The target is the flagellar protein FliT from Quatrionicoccus australiensis.

Target sequence: MPIAPELARLEQTFQEMLLAAKSENWALLASLENDSRSMLLNIEKSKVSRAQLKASLQRLLDCNQEITRRAKDRRSDIAFLLDAFAASAPGANG

Starting minibinder sequence: SDEEEAIEIIISFAKNVGDLSVYEALALVYIYIEIKEALKEIKKDYKELEKLAKKAGIDDVDKLLDAVKKNN

Every structure and binding effect described here is predicted by computation, and none has been measured in a laboratory.

Trial 1 makes two substitutions in the binder, E to Q at position 5 and L to E at position 65. E5 has no lasting contact with the target, while L65, in the third helix, lies against the target's R74, D77, I78 and L81. Predicted affinity is far lower, and the variant cannot be placed reliably on FliT. Putting a charge against I78 and L81, beside acidic D77, is the likely cause, though the substitutions are not tested separately.

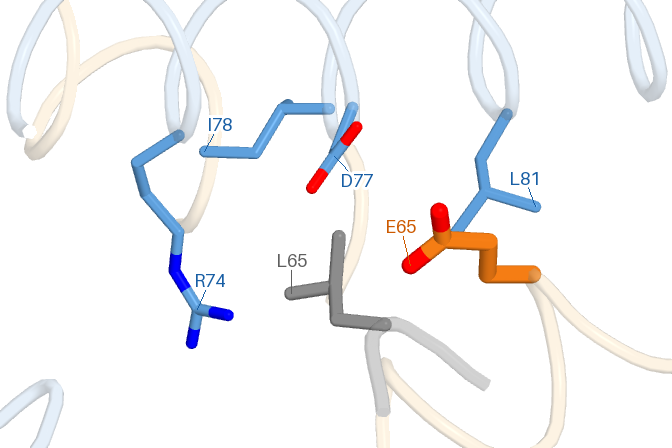
L to E at position 65, overlaid on the parent's pose, with the old side chain gray, the new one orange and target R74, D77, I78 and L81 blue. In every panel, a dashed line is a polar contact in that particular model; the text follows the consensus of the predictions, so the two can differ.

Trial 2 changes L to V at position 28 and L to F at position 39, both in the second helix. L28 rests on target L57, and L39 on target L29 and A30. The pair lowers predicted affinity. V28 only grazes L57, while F39 meets target W26, L29 and E33. Valine may be too short, or the ring may crowd its neighbors.

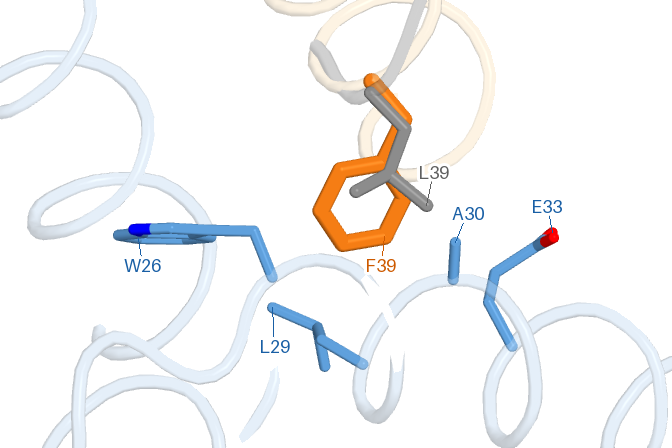
L to F at position 39, with target W26, L29, A30 and E33.

Trial 3 brings E to P at position 5, which is free of the target, and E to L at position 48, which leans on target L82. Predicted affinity is about the same. P5 brushes target R37, and L48 keeps the L82 contact. Glutamate's carbon stem may already supply what this spot needs.

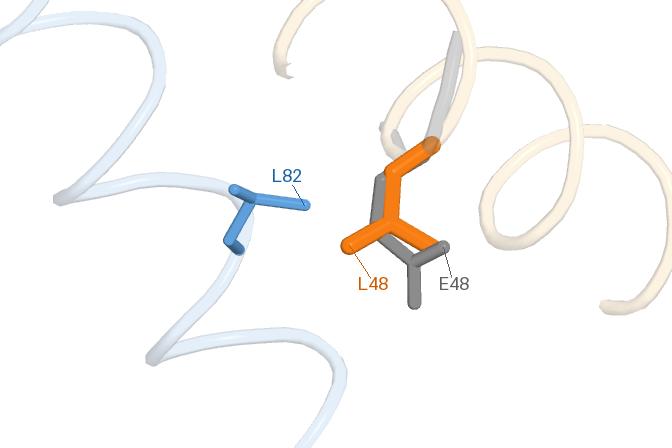
E to L at position 48, with target L82.

In trial 4, I becomes V at position 31 and V becomes M at position 68. I31 nestles among target F14, L60, L61 and N64, and V68 touches target D77, F80 and L81. Here predicted affinity is lower. M68 keeps the same partners, although binder N72 loses its hydrogen bond to D77. V31 no longer reaches F14 or L60, suggesting that one missing methyl group leaves this hydrophobic pocket underfilled.

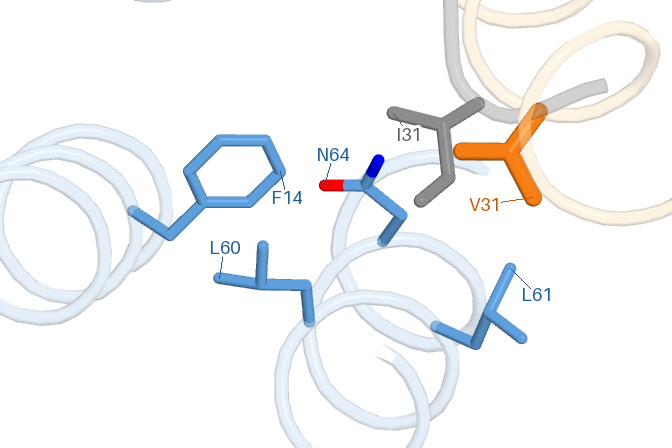
I to V at position 31, with target F14, L60, L61 and N64.

Trial 5 tries E to D at position 24 and D to S at position 62. E24 forms salt bridges with target R50 and K54 and touches L57, while D62 pairs with target R74. The result is lower predicted affinity. D24 keeps its charge but merely skims K54, and S62 leaves the interface. Either loss of charge pairing could be responsible, and position 24 shows that a charge needs enough reach to find its partner.

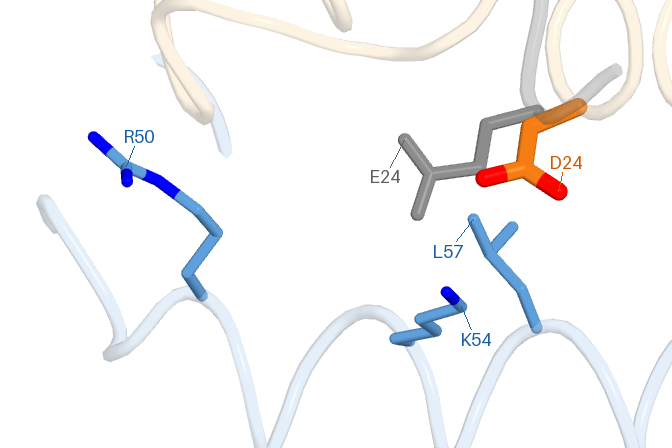
E to D at position 24, with target R50, K54 and L57.

Trial 6 changes A to I at position 56, next to target F85, and K to E at position 69, which forms a salt bridge with target E24. Predicted affinity hardly moves. I56 stays on F85. E69 sits near the target's acidic E24 and D77 but pairs with its R74, so repulsion and attraction may roughly cancel.

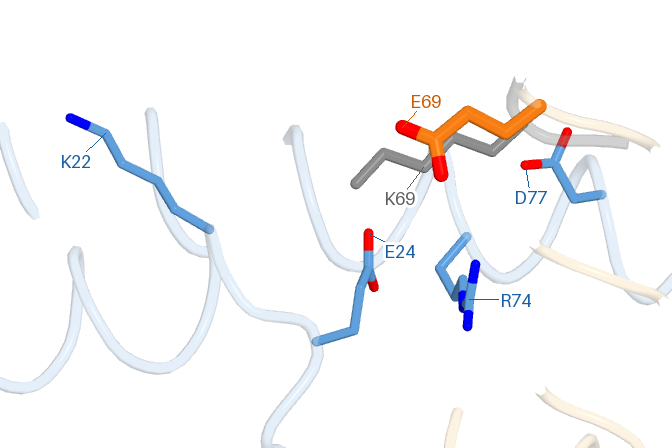
K to E at position 69, with target K22, E24, R74 and D77.

Trial 7 substitutes S to K at position 12, in the first helix, and D to K at position 62. S12 hydrogen-bonds to target E44, and D62 pairs with target R74. Predicted affinity comes out lower. K12 lies against target L41, while K62 makes only glancing contact with R74. Both trials that remove D62 have cost predicted affinity, hinting that an acid near R74 is useful.

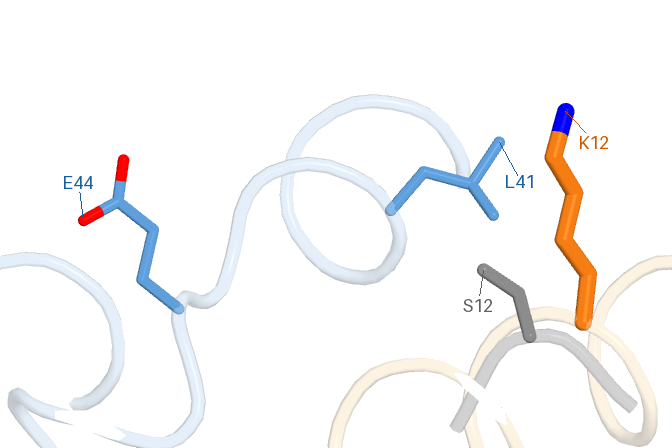
S to K at position 12, with target L41 and E44.

Trial 8 pairs E to D at position 5, still without a target partner, with L to N at position 64, which touches target F85. There is little change in predicted affinity. D5 gains a salt bridge to target R37, while N64 of the binder only brushes target L81 and F85. The gain may offset the loss, or both may be minor.

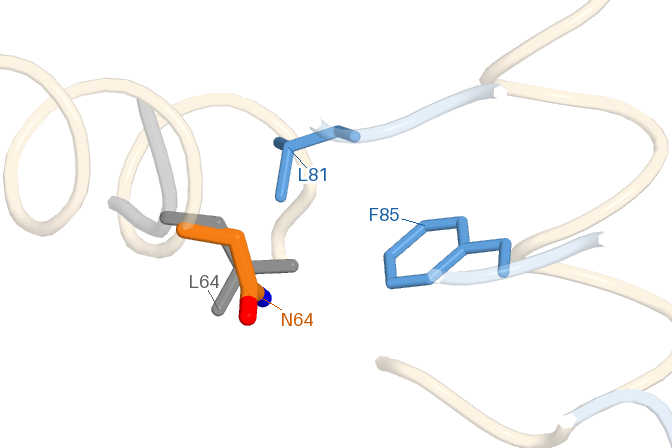
L to N at position 64, with target L81 and F85.

Trial 9 changes F to D at position 13 and A to W at position 53. F13 covers target L40 and I43, and A53 sits against target F85. Predicted affinity is much lower, with no dependable bound arrangement. Either substitution could plausibly do this: aspartate puts a charge on a greasy surface, and tryptophan may not fit where alanine did.

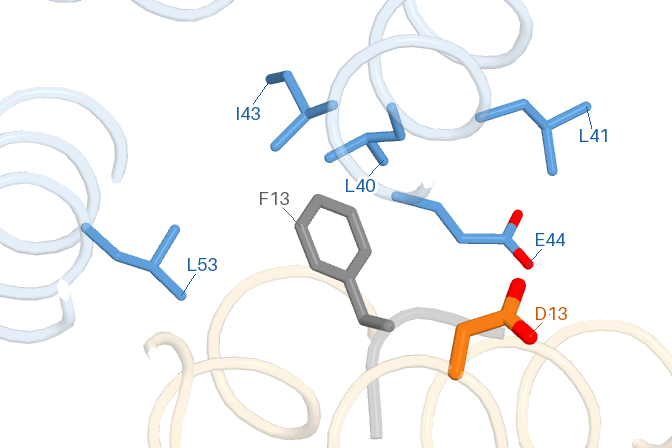
F to D at position 13, overlaid on the parent's pose, with target L40, L41, I43, E44 and L53.

Trial 10 makes I to E at position 42 and A to H at position 56. I42 touches target W26, A71, R74 and R75, and A56 adjoins target F85. Predicted affinity is higher, and this variant becomes the parent sequence. E42 gives up W26 and A71, but lies along both arginines and forms a salt bridge with R74. H56 stays against F85, and binder N16 gains a hydrogen bond to the backbone of target V48. An acid seems well suited to this basic patch, though the histidine may share the credit.

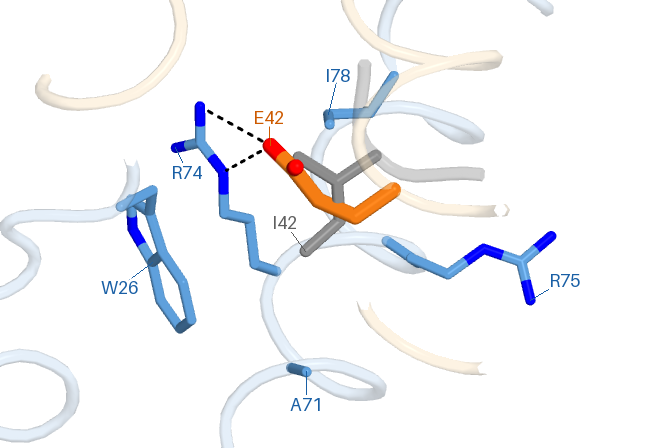
I to E at position 42, with target W26, A71, R74, R75 and I78.

Trial 11 tests F to I at position 13 and K to R at position 69. In the new parent, F13 contacts target L40, I43 and L53, and K69 pairs with target E24. Predicted affinity is essentially unchanged. I13 keeps I43 and L53, while R69 switches to target D77 and the backbone of D73. Together with trial 9, this suggests that position 13 needs hydrophobic bulk, though not necessarily a ring.

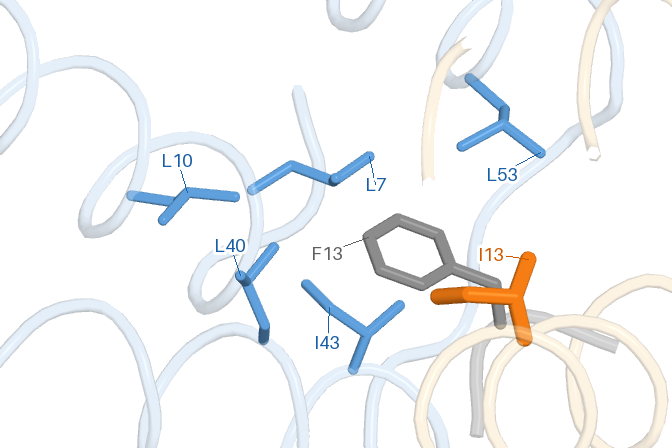
F to I at position 13, with target L7, L10, L40, I43 and L53.

Trial 12 introduces K to Y at position 15 and E to W at position 24. K15 forms a salt bridge with target E44, while binder E24 pairs with target R50 and touches L57. The variant has far lower predicted affinity. Y15 finds no stable partner, and W24 lies against target K54 and L57. Both salt bridges are gone. As in trial 5, losing the R50 pairing accompanies a decline, so glutamate probably matters here.

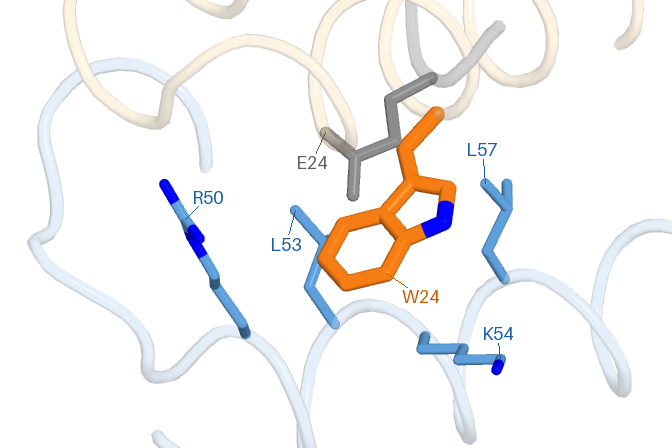
E to W at position 24, with target R50, L53, K54 and L57.

Trial 13 changes I to V at position 9, which touches target L40 and L41, and Y to T at position 30, which touches target L61. This gives higher predicted affinity, and both substitutions enter the parent sequence. The smaller residues keep the same partners. Elsewhere, binder E5 and Y32 gain polar contacts with target R37, and Y32 settles against L40. Less bulk may let the helices seat better, but the contacts give no clear explanation.

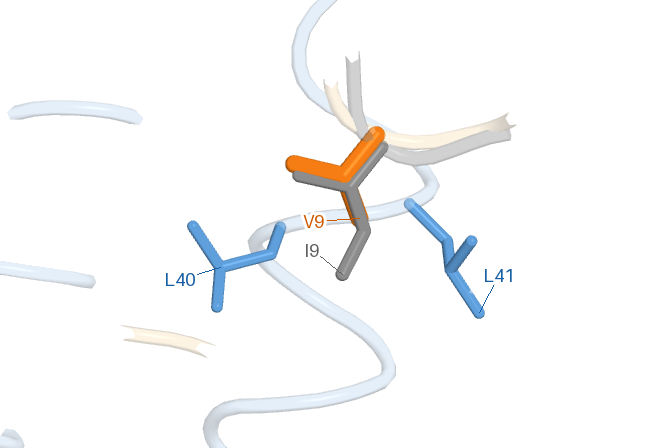
I to V at position 9, with target L40 and L41.

Trial 14 combines S to K at position 12 with I to P at position 35. S12 now hydrogen-bonds to the backbone of target E44, and I35 contacts target M17, E33, N64 and I67. Predicted affinity is higher, so both are carried forward. K12 hydrogen-bonds to the backbone of target L41, while P35 touches the target only lightly. Binder E8 now reaches L41, and binder Y23 meets target Q58 and L61. Proline usually disrupts helices, but a small bend might improve the fit here. Neither substitution is isolated, and K12 also appeared in trial 7, so it is no guarantee of a gain.

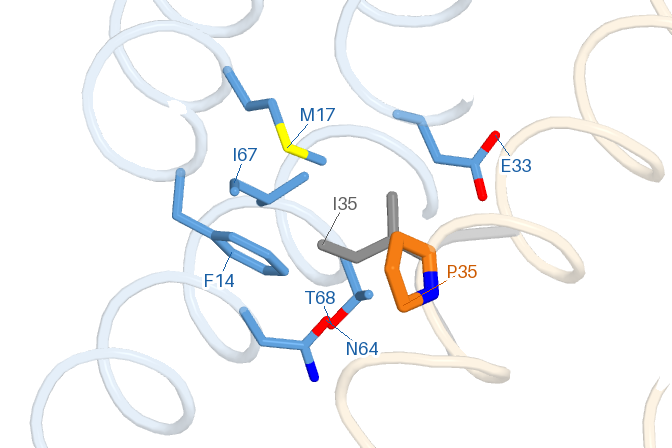
I to P at position 35, with target F14, M17, E33, N64, I67 and T68.

Trial 15 makes E to T at position 34 and K to G at position 36. E34 hydrogen-bonds to target N64, and K36 lies along target E33 and R37, despite sharing the arginine's charge. Predicted affinity ends up lower. T34 keeps the hydrogen bond, and G36 offers only a backbone bond to E33. Lost side-chain contact, or a floppier helix with glycine beside proline, may outweigh the relief from repulsion.

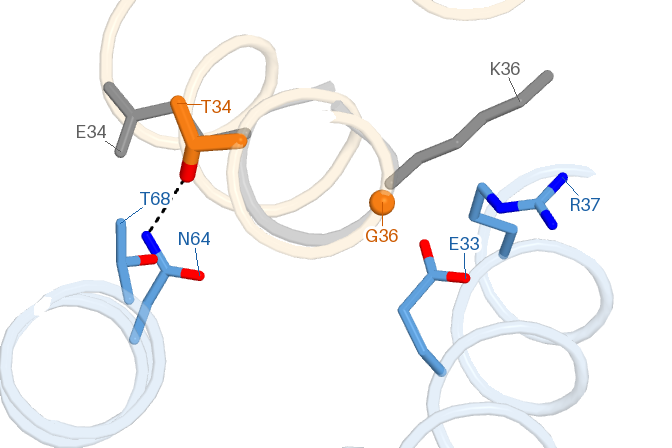
K to G at position 36 and E to T at position 34, with target E33, R37, N64 and T68.

Trial 16 changes I to K at position 7, away from the target, and L to K at position 52, against target F85. Predicted affinity stays about level. K7 remains unengaged, while K52 touches target L82 and F85. Lysine's long carbon chain can probably stand in for leucine while its charge stays in water.

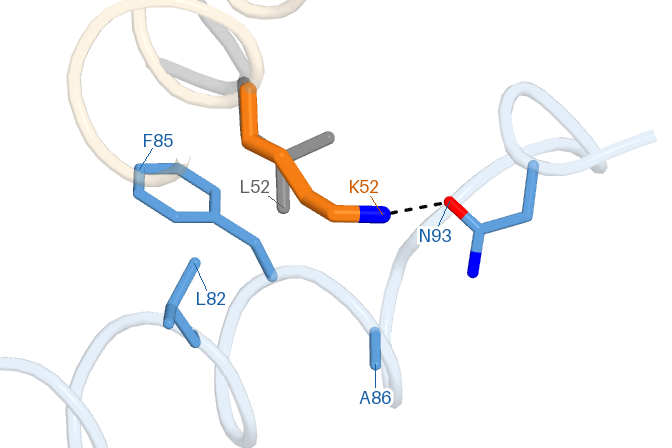
L to K at position 52, with target L82, F85, A86 and N93.

Trial 17 tries S to T at position 21, a loop residue grazing target R50, and L to I at position 28, on target L57. No real difference in predicted affinity results. Both keep their contacts. Isoleucine apparently supplies the reach to L57 that valine lacked in trial 2.

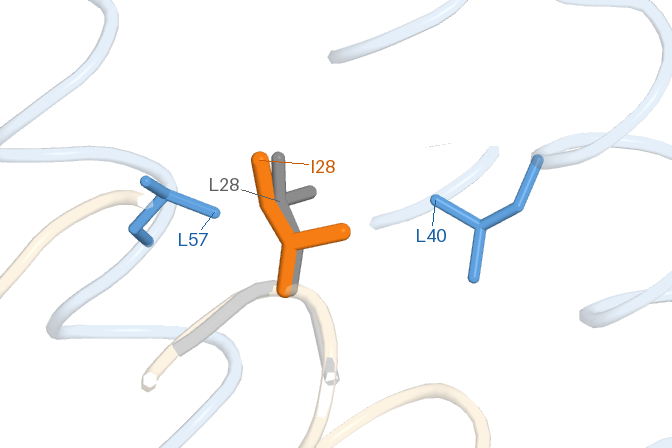
L to I at position 28, with target L40 and L57.

The best design overall comes from trial 14 and carries V9, K12, T30, P35, E42 and H56. Its predicted affinity is far higher than that of the starting sequence, and its interface is modelled with confidence.

Final sequence: SDEEEAIEVIIKFAKNVGDLSVYEALALVTIYIEPKEALKEEKKDYKELEKLAKKHGIDDVDKLLDAVKKNN

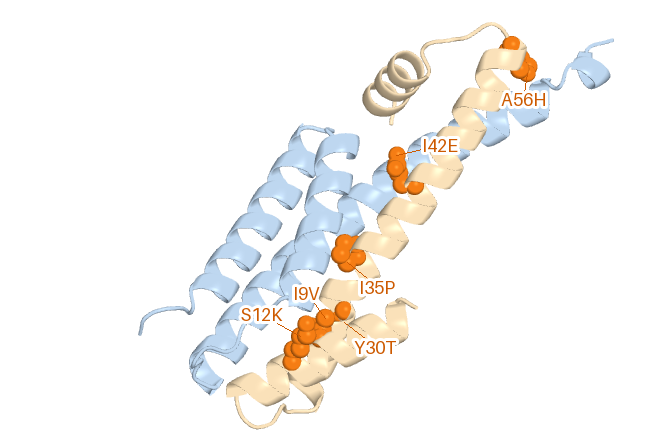
The whole final complex, with the target pale blue, the binder pale orange and the side chains that differ from the start as orange spheres.

Against FliT, the predictions favor well-fitted hydrophobic side chains along an extended surface. That means F or I at binder position 13 for target I43 and L53, L or I at 28 for L57, and I at 31 for the pocket around F14 and L60. Binder L49, A53, L65 and V68 cover the target's stretch from I78 to F85, although L49 was never varied. Acids are favored opposite the target's arginines, notably glutamate at 24 for R50 and at 42 for R74. Binder positions 5, 7, 48, 52 and 69 appear tolerant, and smaller residues at 9 and 30 are favored together.

Because substitutions came in pairs, the cautions are inferences. The predictions argue against acids at 13 or 65, a large ring at 53, shorter side chains at 28 or 31, replacing E24, and glycine at 36. They also lean toward keeping D62, although it has no steady target contact in the final model.